# Reading a binder interface on a DUF6197 family protein, round by round

## The surface and the starting design

The binder covers a patch of its target where helices and loops meet, and the patch is rich in positive charge. Several arginines and lysines stand around a smaller nonpolar area made of isoleucine, proline and alanine. Beside them lie a tyrosine, an asparagine-bearing loop and an aspartate. A partner for this surface has to answer charge in some places and offer shape or greasy contact in others.

The target is a DUF6197 family protein from Nonomuraea, and the sequence shown may be one domain of it. The binder is a minibinder of 68 residues.

Target sequence: MTTLDHHTIRKDAADTLRRLGWHQGNYIAKGPARTRSYRSVCMVEALGRAAGLPPAALGRSKCPAENMIVQWNAAQDLMIEIAAALGYDPGRGLNPRGFLTNWNDTKGRTFGEVLGALEGGGSA

Starting binder sequence: QSLFKKGKVYEYDDDDIFNIGYLYGDYDVDIKWVNENILNIKFTSSDFSQTVIFKKIGKKWKVISIKQ

Here is the predicted structure of the unmutated complex.
Amino acid sequence: MTTLDHHTIRKDAADTLRRLGWHQGNYIAKGPARTRSYRSVCMVEALGRAAGLPPAALGRSKCPAENMIVQWNAAQDLMIEIAAALGYDPGRGLNPRGFLTNWNDTKGRTFGEVLGALEGGGSA
Amino acid sequence: QSLFKKGKVYEYDDDDIFNIGYLYGDYDVDIKWVNENILNIKFTSSDFSQTVIFKKIGKKWKVISIKQ
Repeated sequence: MTTLDHHTIRKDAADTLRRLGWHQGNYIAKGPARTRSYRSVCMVEALGRAAGLPPAALGRSKCPAENMIVQWNAAQDLMIEIAAALGYDPGRGLNPRGFLTNWNDTKGRTFGEVLGALEGGGSA
Repeated sequence: QSLFKKGKVYEYDDDDIFNIGYLYGDYDVDIKWVNENILNIKFTSSDFSQTVIFKKIGKKWKVISIKQ
């Protein structure tokens, strides 16, 4: 249920950013492998974690395992949904993941804007 | 034009490889582990494809082969 519910995943992604910290420039802030689960993350990584995917899974073109296809598809759909709400147009270049990471990394982007993008698009 | 070019030095730590899709966010990234020290990564966009072999030498991953 949770892995298929877009509203819950979006809320959990925002909560993941609040817990770990928001990062610009990578999926996961650089550091030792042993602390990877505790370091700050970008919005896309937070979404992947909230969907139940392993770290950095959304940086790959293929689902990490057959038994994660439900989580993978939900995360793919949510990236499109969130990107579209931010102005993503598939006819104008980047894939939705690339659009979101560029938007996350835009100079002047605020944590509040990123939280709003994760939580706001689907519930009202 | 190619994403990776012969004669250019490419060095990545483990974290860079772990985050490789972010470094090359405009591309679809298909990673195949040959073994713990060798990665085959295919980078794809609409009219572009390049297959790149990374080898871990010491603590760094280095590009050792570029195809296409």

The structures and the binding changes described here are all a computational model's predictions, not observations, and whether any of these designs really binds is unknown.

In the starting design, three acidic binder residues face the basic side of the patch. Asp13 and Asp16 form salt bridges with target Lys30, while Asp15 pairs with target Arg39. Binder Phe18 sits on the nonpolar area, Tyr22 reaches toward target Asp105, and the second strand runs past target Arg60, Ser61 and Lys62. Each round changes the best design so far, called the parent, and a variant replaces the parent only if it is a better predicted binder.

## The second strand, beside Arg60 and Lys62

Round 1 makes one change, isoleucine 31 to methionine. Ile31 sits on the binder's second strand and lies against target Arg60. The variant is a better predicted binder and becomes the parent. Met31 rests against the same arginine, so the contacts alone do not show the gain. A longer, more flexible side chain may simply follow the arginine more closely.

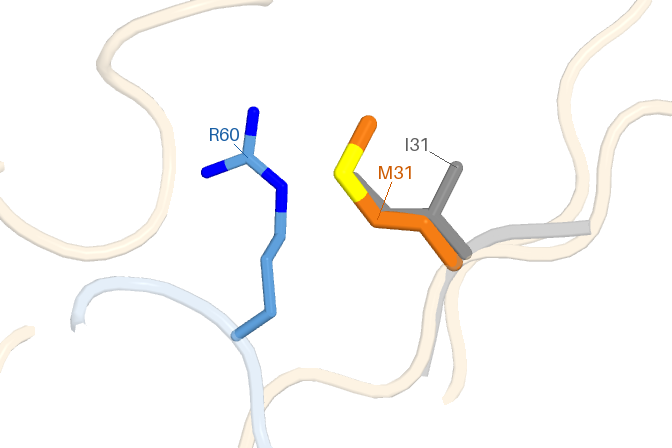
Isoleucine 31 to methionine, with the old side chain in gray, the new one in orange and target Arg60 in blue. Dashes in these pictures mark polar contacts in a single prediction; a bond that most other predictions lack is treated as absent in the text.

Round 2 makes three changes: aspartate 26 to glutamine, tyrosine 27 to phenylalanine and aspartate 30 to tryptophan. Asp26 only grazes target Asn95, and Tyr27 uses its backbone to hydrogen-bond target Arg97. Asp30 forms a salt bridge with target Lys62. Together the changes are predicted to be helpful, and all three are carried forward. Gln26 still makes only light contact, now with target Leu94 and Asn95, and Phe27 keeps the backbone bond. Trp30 gives up the salt bridge but lies across target Ser61 and Lys62, and the unchanged Asp28 gains a hydrogen bond to Ser61. The broad aromatic surface of Trp30 may repay the lost charge, though the round does not separate the three changes.

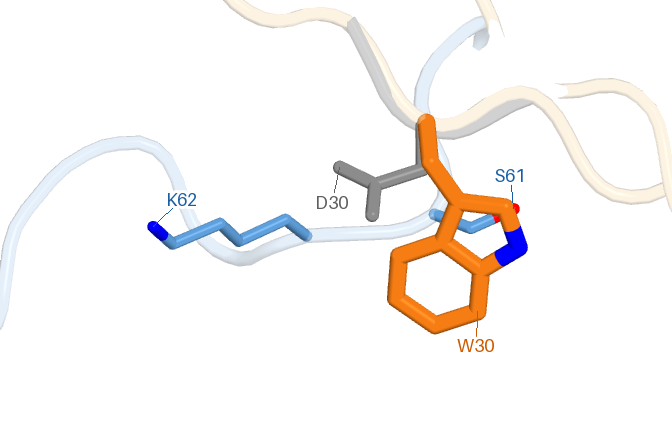
Aspartate 30 to tryptophan, drawn with target Ser61 and Lys62.

## The first helix and the residues behind it

Round 3 changes isoleucine 20 to methionine. Ile20 is in the loop just after the first helix and has no lasting contact with the target. The variant is a much poorer predicted binder, so the parent stays. The model does not settle on a placement for it, which leaves no new contacts to read. The parent's contacts do not explain so large a loss.

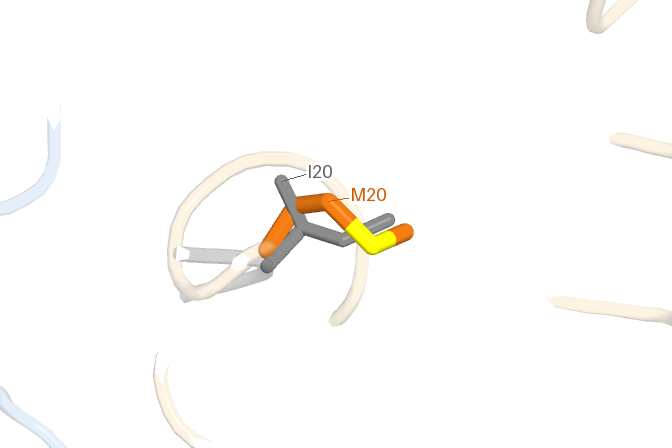
Isoleucine 20 to methionine; no target residue is close enough to be drawn.

Round 4 makes three changes on the first helix: aspartate 16 to asparagine, phenylalanine 18 to tryptophan and asparagine 19 to aspartate. Asp16 holds its salt bridge with target Lys30. Phe18 lies against target Ile28, Arg36, Pro55 and Ala56, and its backbone hydrogen-bonds Arg60. Asn19 rests on target Asn26, and its side chain hydrogen-bonds the backbone of Tyr27 and Ile28. The combination is predicted to be very harmful and is dropped. Again no placement is reliable enough to read. Asn16 lacks the charge that pairs with Lys30, which may contribute, but the three changes cannot be told apart.

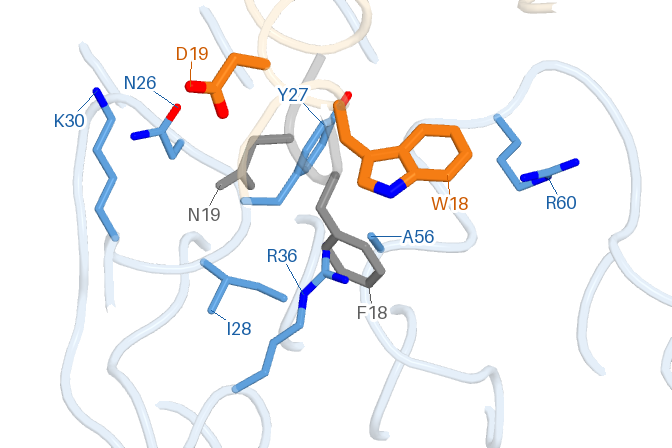
Phenylalanine 18 to tryptophan and asparagine 19 to aspartate, drawn with target Asn26, Tyr27, Ile28, Lys30, Arg36, Ala56 and Arg60.

Round 5 changes valine 9 to threonine. Val9 lies in a loop and has no lasting contact with the target. The change is predicted to be very harmful, and the parent is kept. The variant has no dependable placement, and nothing at the interface accounts for the result.

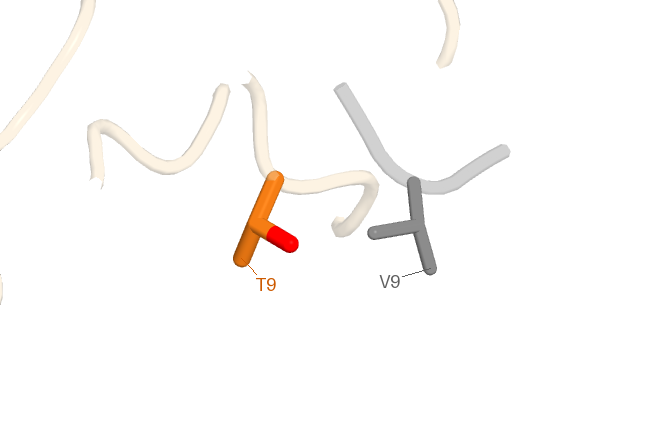
Valine 9 to threonine, with the variant laid onto the parent's pose; no target residue is close enough to be drawn.

Round 6 repeats valine 9 to threonine and adds glutamate 36 to arginine. Glu36 is also in a loop, and it too has no lasting contact with the target. This pair is a better predicted binder and becomes the parent. Neither Thr9 nor Arg36 gains a lasting contact, so the interface does not explain the gain. The same threonine fares very differently with and without its companion, so its effect depends on context. Arginine 36 is not tested alone.

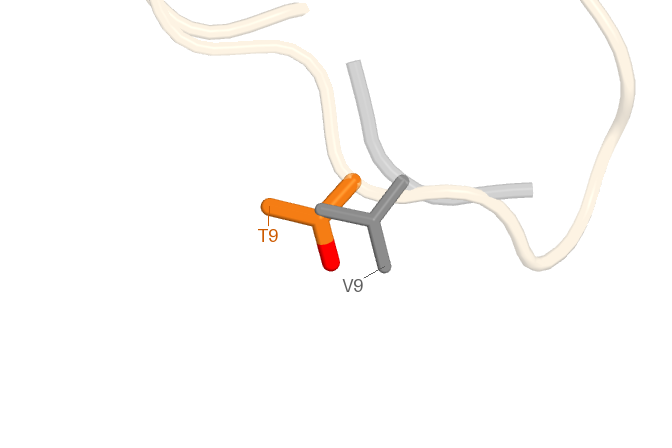
Valine 9 to threonine; no target residue is close enough to be drawn.

Round 7 changes asparagine 19 to histidine. In the parent, the Asn19 side chain still hydrogen-bonds the backbone of target Tyr27 and Ile28 and rests on Asn26. The variant is a much poorer predicted binder, and the parent stays. No new contacts can be read with confidence. Because this change stands alone, the loss belongs to position 19. Histidine's larger ring probably cannot stand in for the compact amide of asparagine.

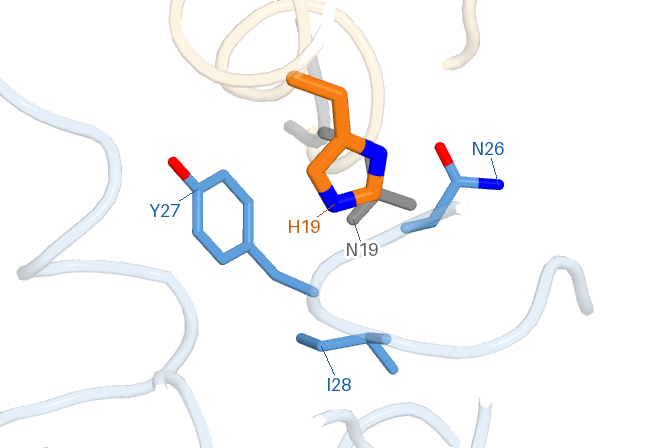
Asparagine 19 to histidine, drawn with target Asn26, Tyr27 and Ile28.

## The loop by Tyr27, Arg97 and Asp105

Round 8 makes three changes: tyrosine 24 to tryptophan, lysine 32 to glutamate and isoleucine 38 to threonine. Tyr24 is in the loop after the first helix, and the other two are on the second and third strands. None has a lasting contact with the target. The trio is predicted to be helpful and is carried forward. Trp24 now lightly meets target Arg97, while Glu32 and Thr38 remain clear of the target. An aromatic ring near an arginine is a plausible source of some gain, but the contact is slight and the changes are not separated.

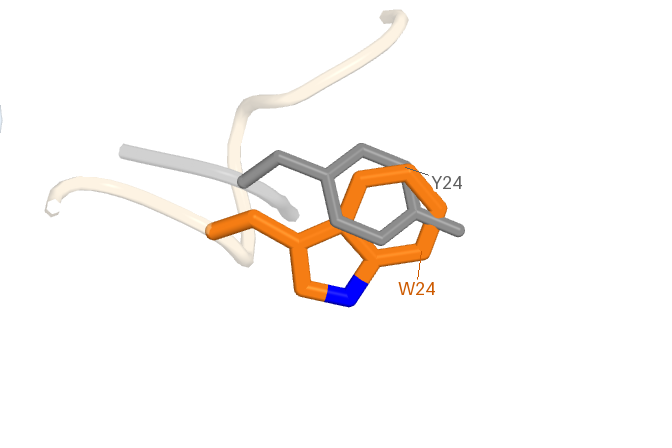
Tyrosine 24 to tryptophan; no target residue is close enough to be drawn.

Round 9 changes tyrosine 22 to asparagine. Tyr22 is one of the binder's most connected residues. It lies against target Gly25, Asn26, Tyr27, Cys42, Thr101 and Asp105, and it also hydrogen-bonds Asp105. The change is predicted to be very harmful, and the parent stays. The model finds no dependable placement. Asparagine is polar but small and has no ring, so it probably cannot fill the space that tyrosine occupies.

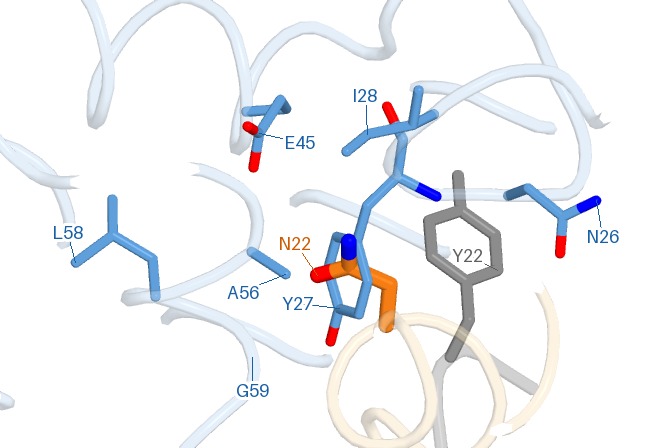
Tyrosine 22 to asparagine, with the variant laid onto the parent's pose, drawn with target residues including Asn26, Tyr27, Ile28 and Gly59.

Round 10 changes glycine 21 to histidine and tyrosine 22 to leucine. Gly21 makes only light contact with target Tyr27 and Arg97, while Tyr22 has the broad set of contacts just described. The pair is a much poorer predicted binder and is set aside. Its placement is too uncertain to interpret. Leucine is nonpolar and cannot keep the hydrogen bond to Asp105, which may matter, but His21 could share the blame.

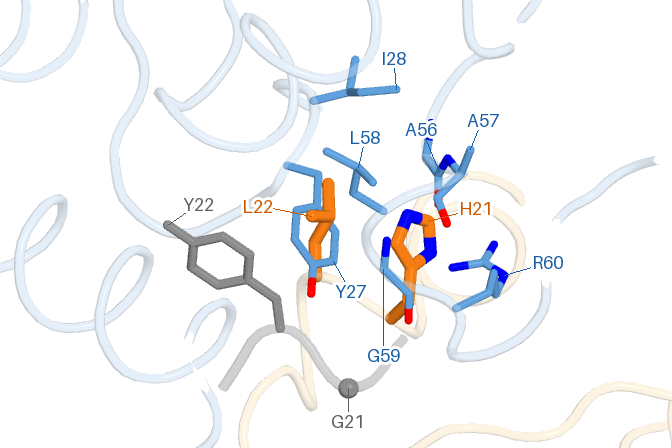
Tyrosine 22 to leucine and glycine 21 to histidine, with the variant laid onto the parent's pose, drawn with target residues including Tyr27, Ile28, Gly59 and Arg60.

## Between the nonpolar area and the Arg60 edge

Round 11 makes three changes: aspartate 16 to glycine, valine 29 to alanine and methionine 31 to leucine. Asp16 has its salt bridge with target Lys30. Val29 pairs backbone to backbone with target Ser61, and Met31 lies against Arg60. The combination is predicted to be very harmful, and the parent holds. No contacts can be read from the variant. Glycine removes the charge facing Lys30, a likely cost, although the other two changes may also contribute.

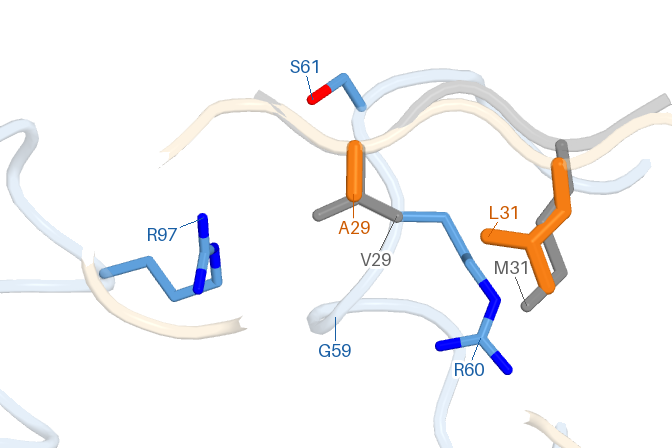
Valine 29 to alanine and methionine 31 to leucine, with the variant laid onto the parent's pose, drawn with target Gly59, Arg60, Ser61 and Arg97.

Round 12 changes phenylalanine 18 to tyrosine and, again, methionine 31 to leucine. Phe18 now rests on target Arg36, Pro55 and Ala56, with its backbone bonded to Arg60. Met31 still lies against Arg60. The pair is a much poorer predicted binder, so neither change is kept. The model offers no firm placement. Tyrosine brings a polar hydroxyl to a partly nonpolar spot, which may be unwelcome, but Leu31 is an equally open suspect.

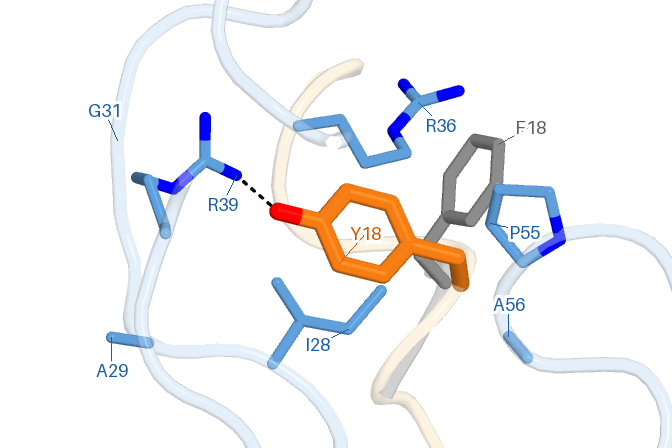
Phenylalanine 18 to tyrosine, drawn with target residues including Ile28, Arg36, Pro55 and Ala56.

Round 13 changes phenylalanine 18 to tryptophan and glycine 25 to leucine. Phe18 has the same contacts as in the previous round, and Gly25, in the loop, hydrogen-bonds target Asn95 through its backbone. Together the changes are predicted to be very harmful, and the parent stays. There is no reliable placement to examine. Tryptophan may be too large for the space at position 18, but the round does not isolate it from Leu25.

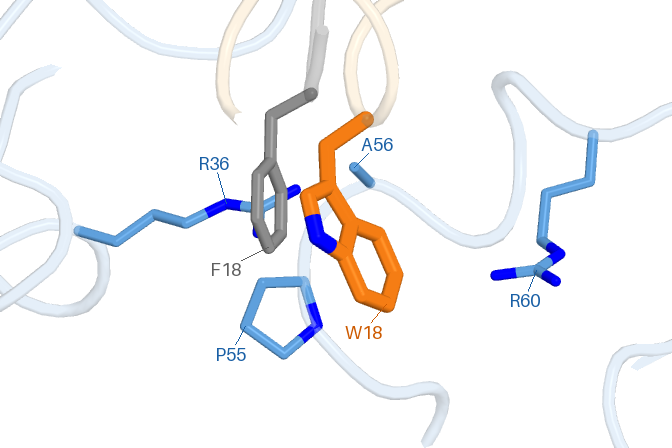
Phenylalanine 18 to tryptophan, drawn with target Arg36, Pro55, Ala56 and Arg60.

Round 14 returns to both positions, with phenylalanine 18 to leucine and glycine 25 to tyrosine. The parent's contacts there are unchanged: Phe18 on Arg36, Pro55 and Ala56, and Gly25 bonded to Asn95. This pair is a better predicted binder and becomes the parent. Leu18 lies against target Ile28, Arg36 and Ala56 and keeps the backbone bond to Arg60. Tyr25 settles on target Gly98, Thr101 and Asn102, while Asp28 loses its hydrogen bond to Ser61. The new aromatic contact probably helps, though its share cannot be separated from that of the smaller, nonpolar Leu18.

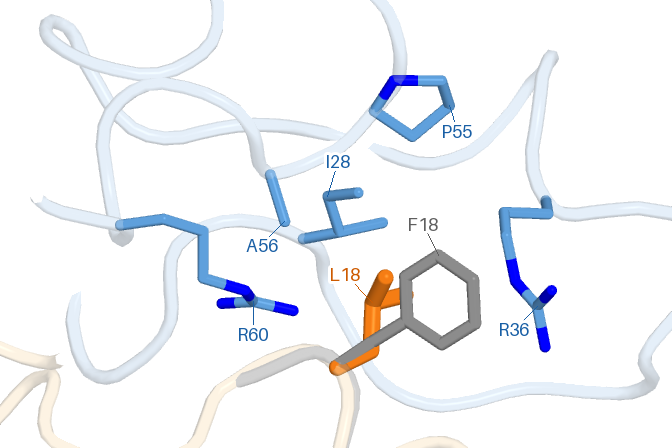
Phenylalanine 18 to leucine, drawn with target Ile28, Arg36, Pro55, Ala56 and Arg60.

## The acidic helix facing Lys30 and Arg39

Round 15 makes three changes: aspartate 15 to tryptophan, tryptophan 24 to tyrosine and tyrosine 25 to serine. Asp15 lies against target Lys30, forms a salt bridge with Arg39, and hydrogen-bonds the backbone of Gly31 through its side chain. Trp24 hydrogen-bonds Arg97 through its backbone, and Tyr25 covers Gly98, Thr101 and Asn102. The trio is a much poorer predicted binder, and the parent stays. This time the contacts can be read. Trp15 still lies against Lys30 and hydrogen-bonds the backbone of Ala29, but the salt bridge is gone. Tyr24 has no lasting contact, and Ser25 keeps only Thr101 in reach of its side chain while its backbone bonds Arg97. Asp28 regains its bond to Ser61, and Tyr22 loses touch with Cys42. The lost charge pairing with Arg39 is a likely part of the cost, but no single change can be held responsible.

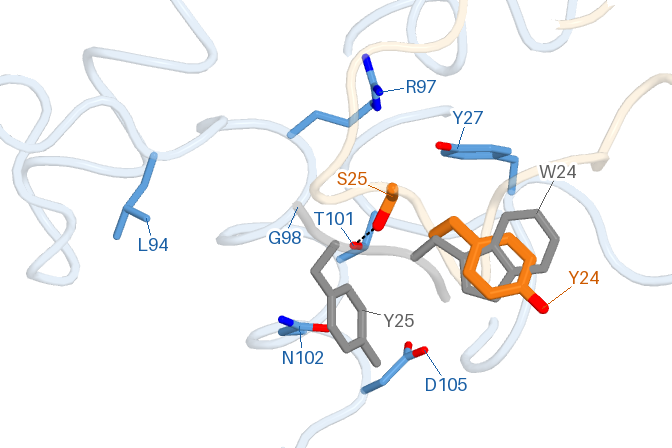
Tyrosine 25 to serine and tryptophan 24 to tyrosine, drawn with target residues including Arg97, Gly98, Thr101 and Asn102.

Round 16 changes aspartate 15 to threonine and isoleucine 20 to valine. Asp15 has the contacts just described, and Ile20 lightly meets target Tyr27 and Arg60. The pair is predicted to be very harmful and is not carried forward. The variant has no trustworthy placement. Threonine has no charge to offer Arg39, which fits the loss, but Val20 may also play a part.

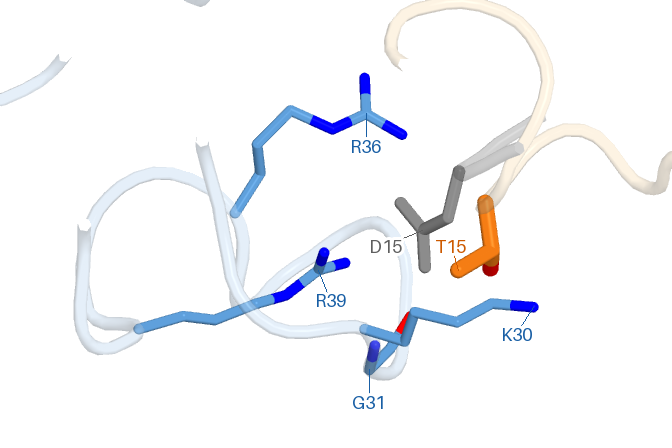
Aspartate 15 to threonine, with the variant laid onto the parent's pose, drawn with target Lys30, Gly31, Arg36 and Arg39.

The best design overall is therefore the one from round 14. It is a much better predicted binder than the starting design, and the model is confident of its interface.

Final binder sequence: QSLFKKGKTYEYDDDDILNIGYLWYQFDVWMEWVNRNTLNIKFTSSDFSQTVIFKKIGKKWKVISIKQ

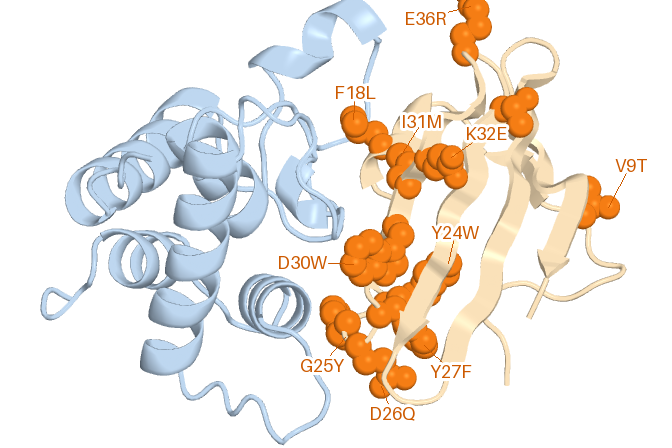
The whole final complex, with the target in pale blue, the binder in pale orange and the side chains that differ from the start shown as orange spheres.

## What this target wants from a binder

The predictions favor negative charge on the binder where the target presents Lys30 and Arg39. Asp13, Asp15 and Asp16 fill that role in the final design. Every replacement tried at 15 or 16 comes with a large predicted loss, though always alongside other changes, and position 13 is never tested.

Position 19 favors asparagine, whose side chain bonds the backbone of target Tyr27 and Ile28. Histidine alone is predicted to be very harmful there, and aspartate fails in company. Position 22 favors tyrosine, which combines a ring with a hydrogen bond to Asp105. Asparagine alone loses heavily, and leucine fails beside another change.

Position 18 needs a nonpolar side chain of modest size. Phenylalanine serves at the start and leucine in the final design, while tryptophan and tyrosine appear only in failed combinations. At position 25, tyrosine finds a surface on Gly98, Thr101 and Asn102, whereas leucine and serine fail in mixed company. Tryptophan at 24 arrives with a gain, but its contact is slight.

Along the second strand, methionine 31 against Arg60 is the one gain credited to a single change. Leucine there appears only in failed combinations. Tryptophan 30 over Ser61 and Lys62 is favored as part of a group, and Val29 contributes backbone pairing with Ser61.

It is also wise to avoid treating residues with little or no target contact as free to change. Methionine at 20 is predicted to be very harmful on its own. Threonine at 9 is too, yet it is accepted beside arginine 36. The contacts explain neither result, so such positions are best tested both alone and in combination.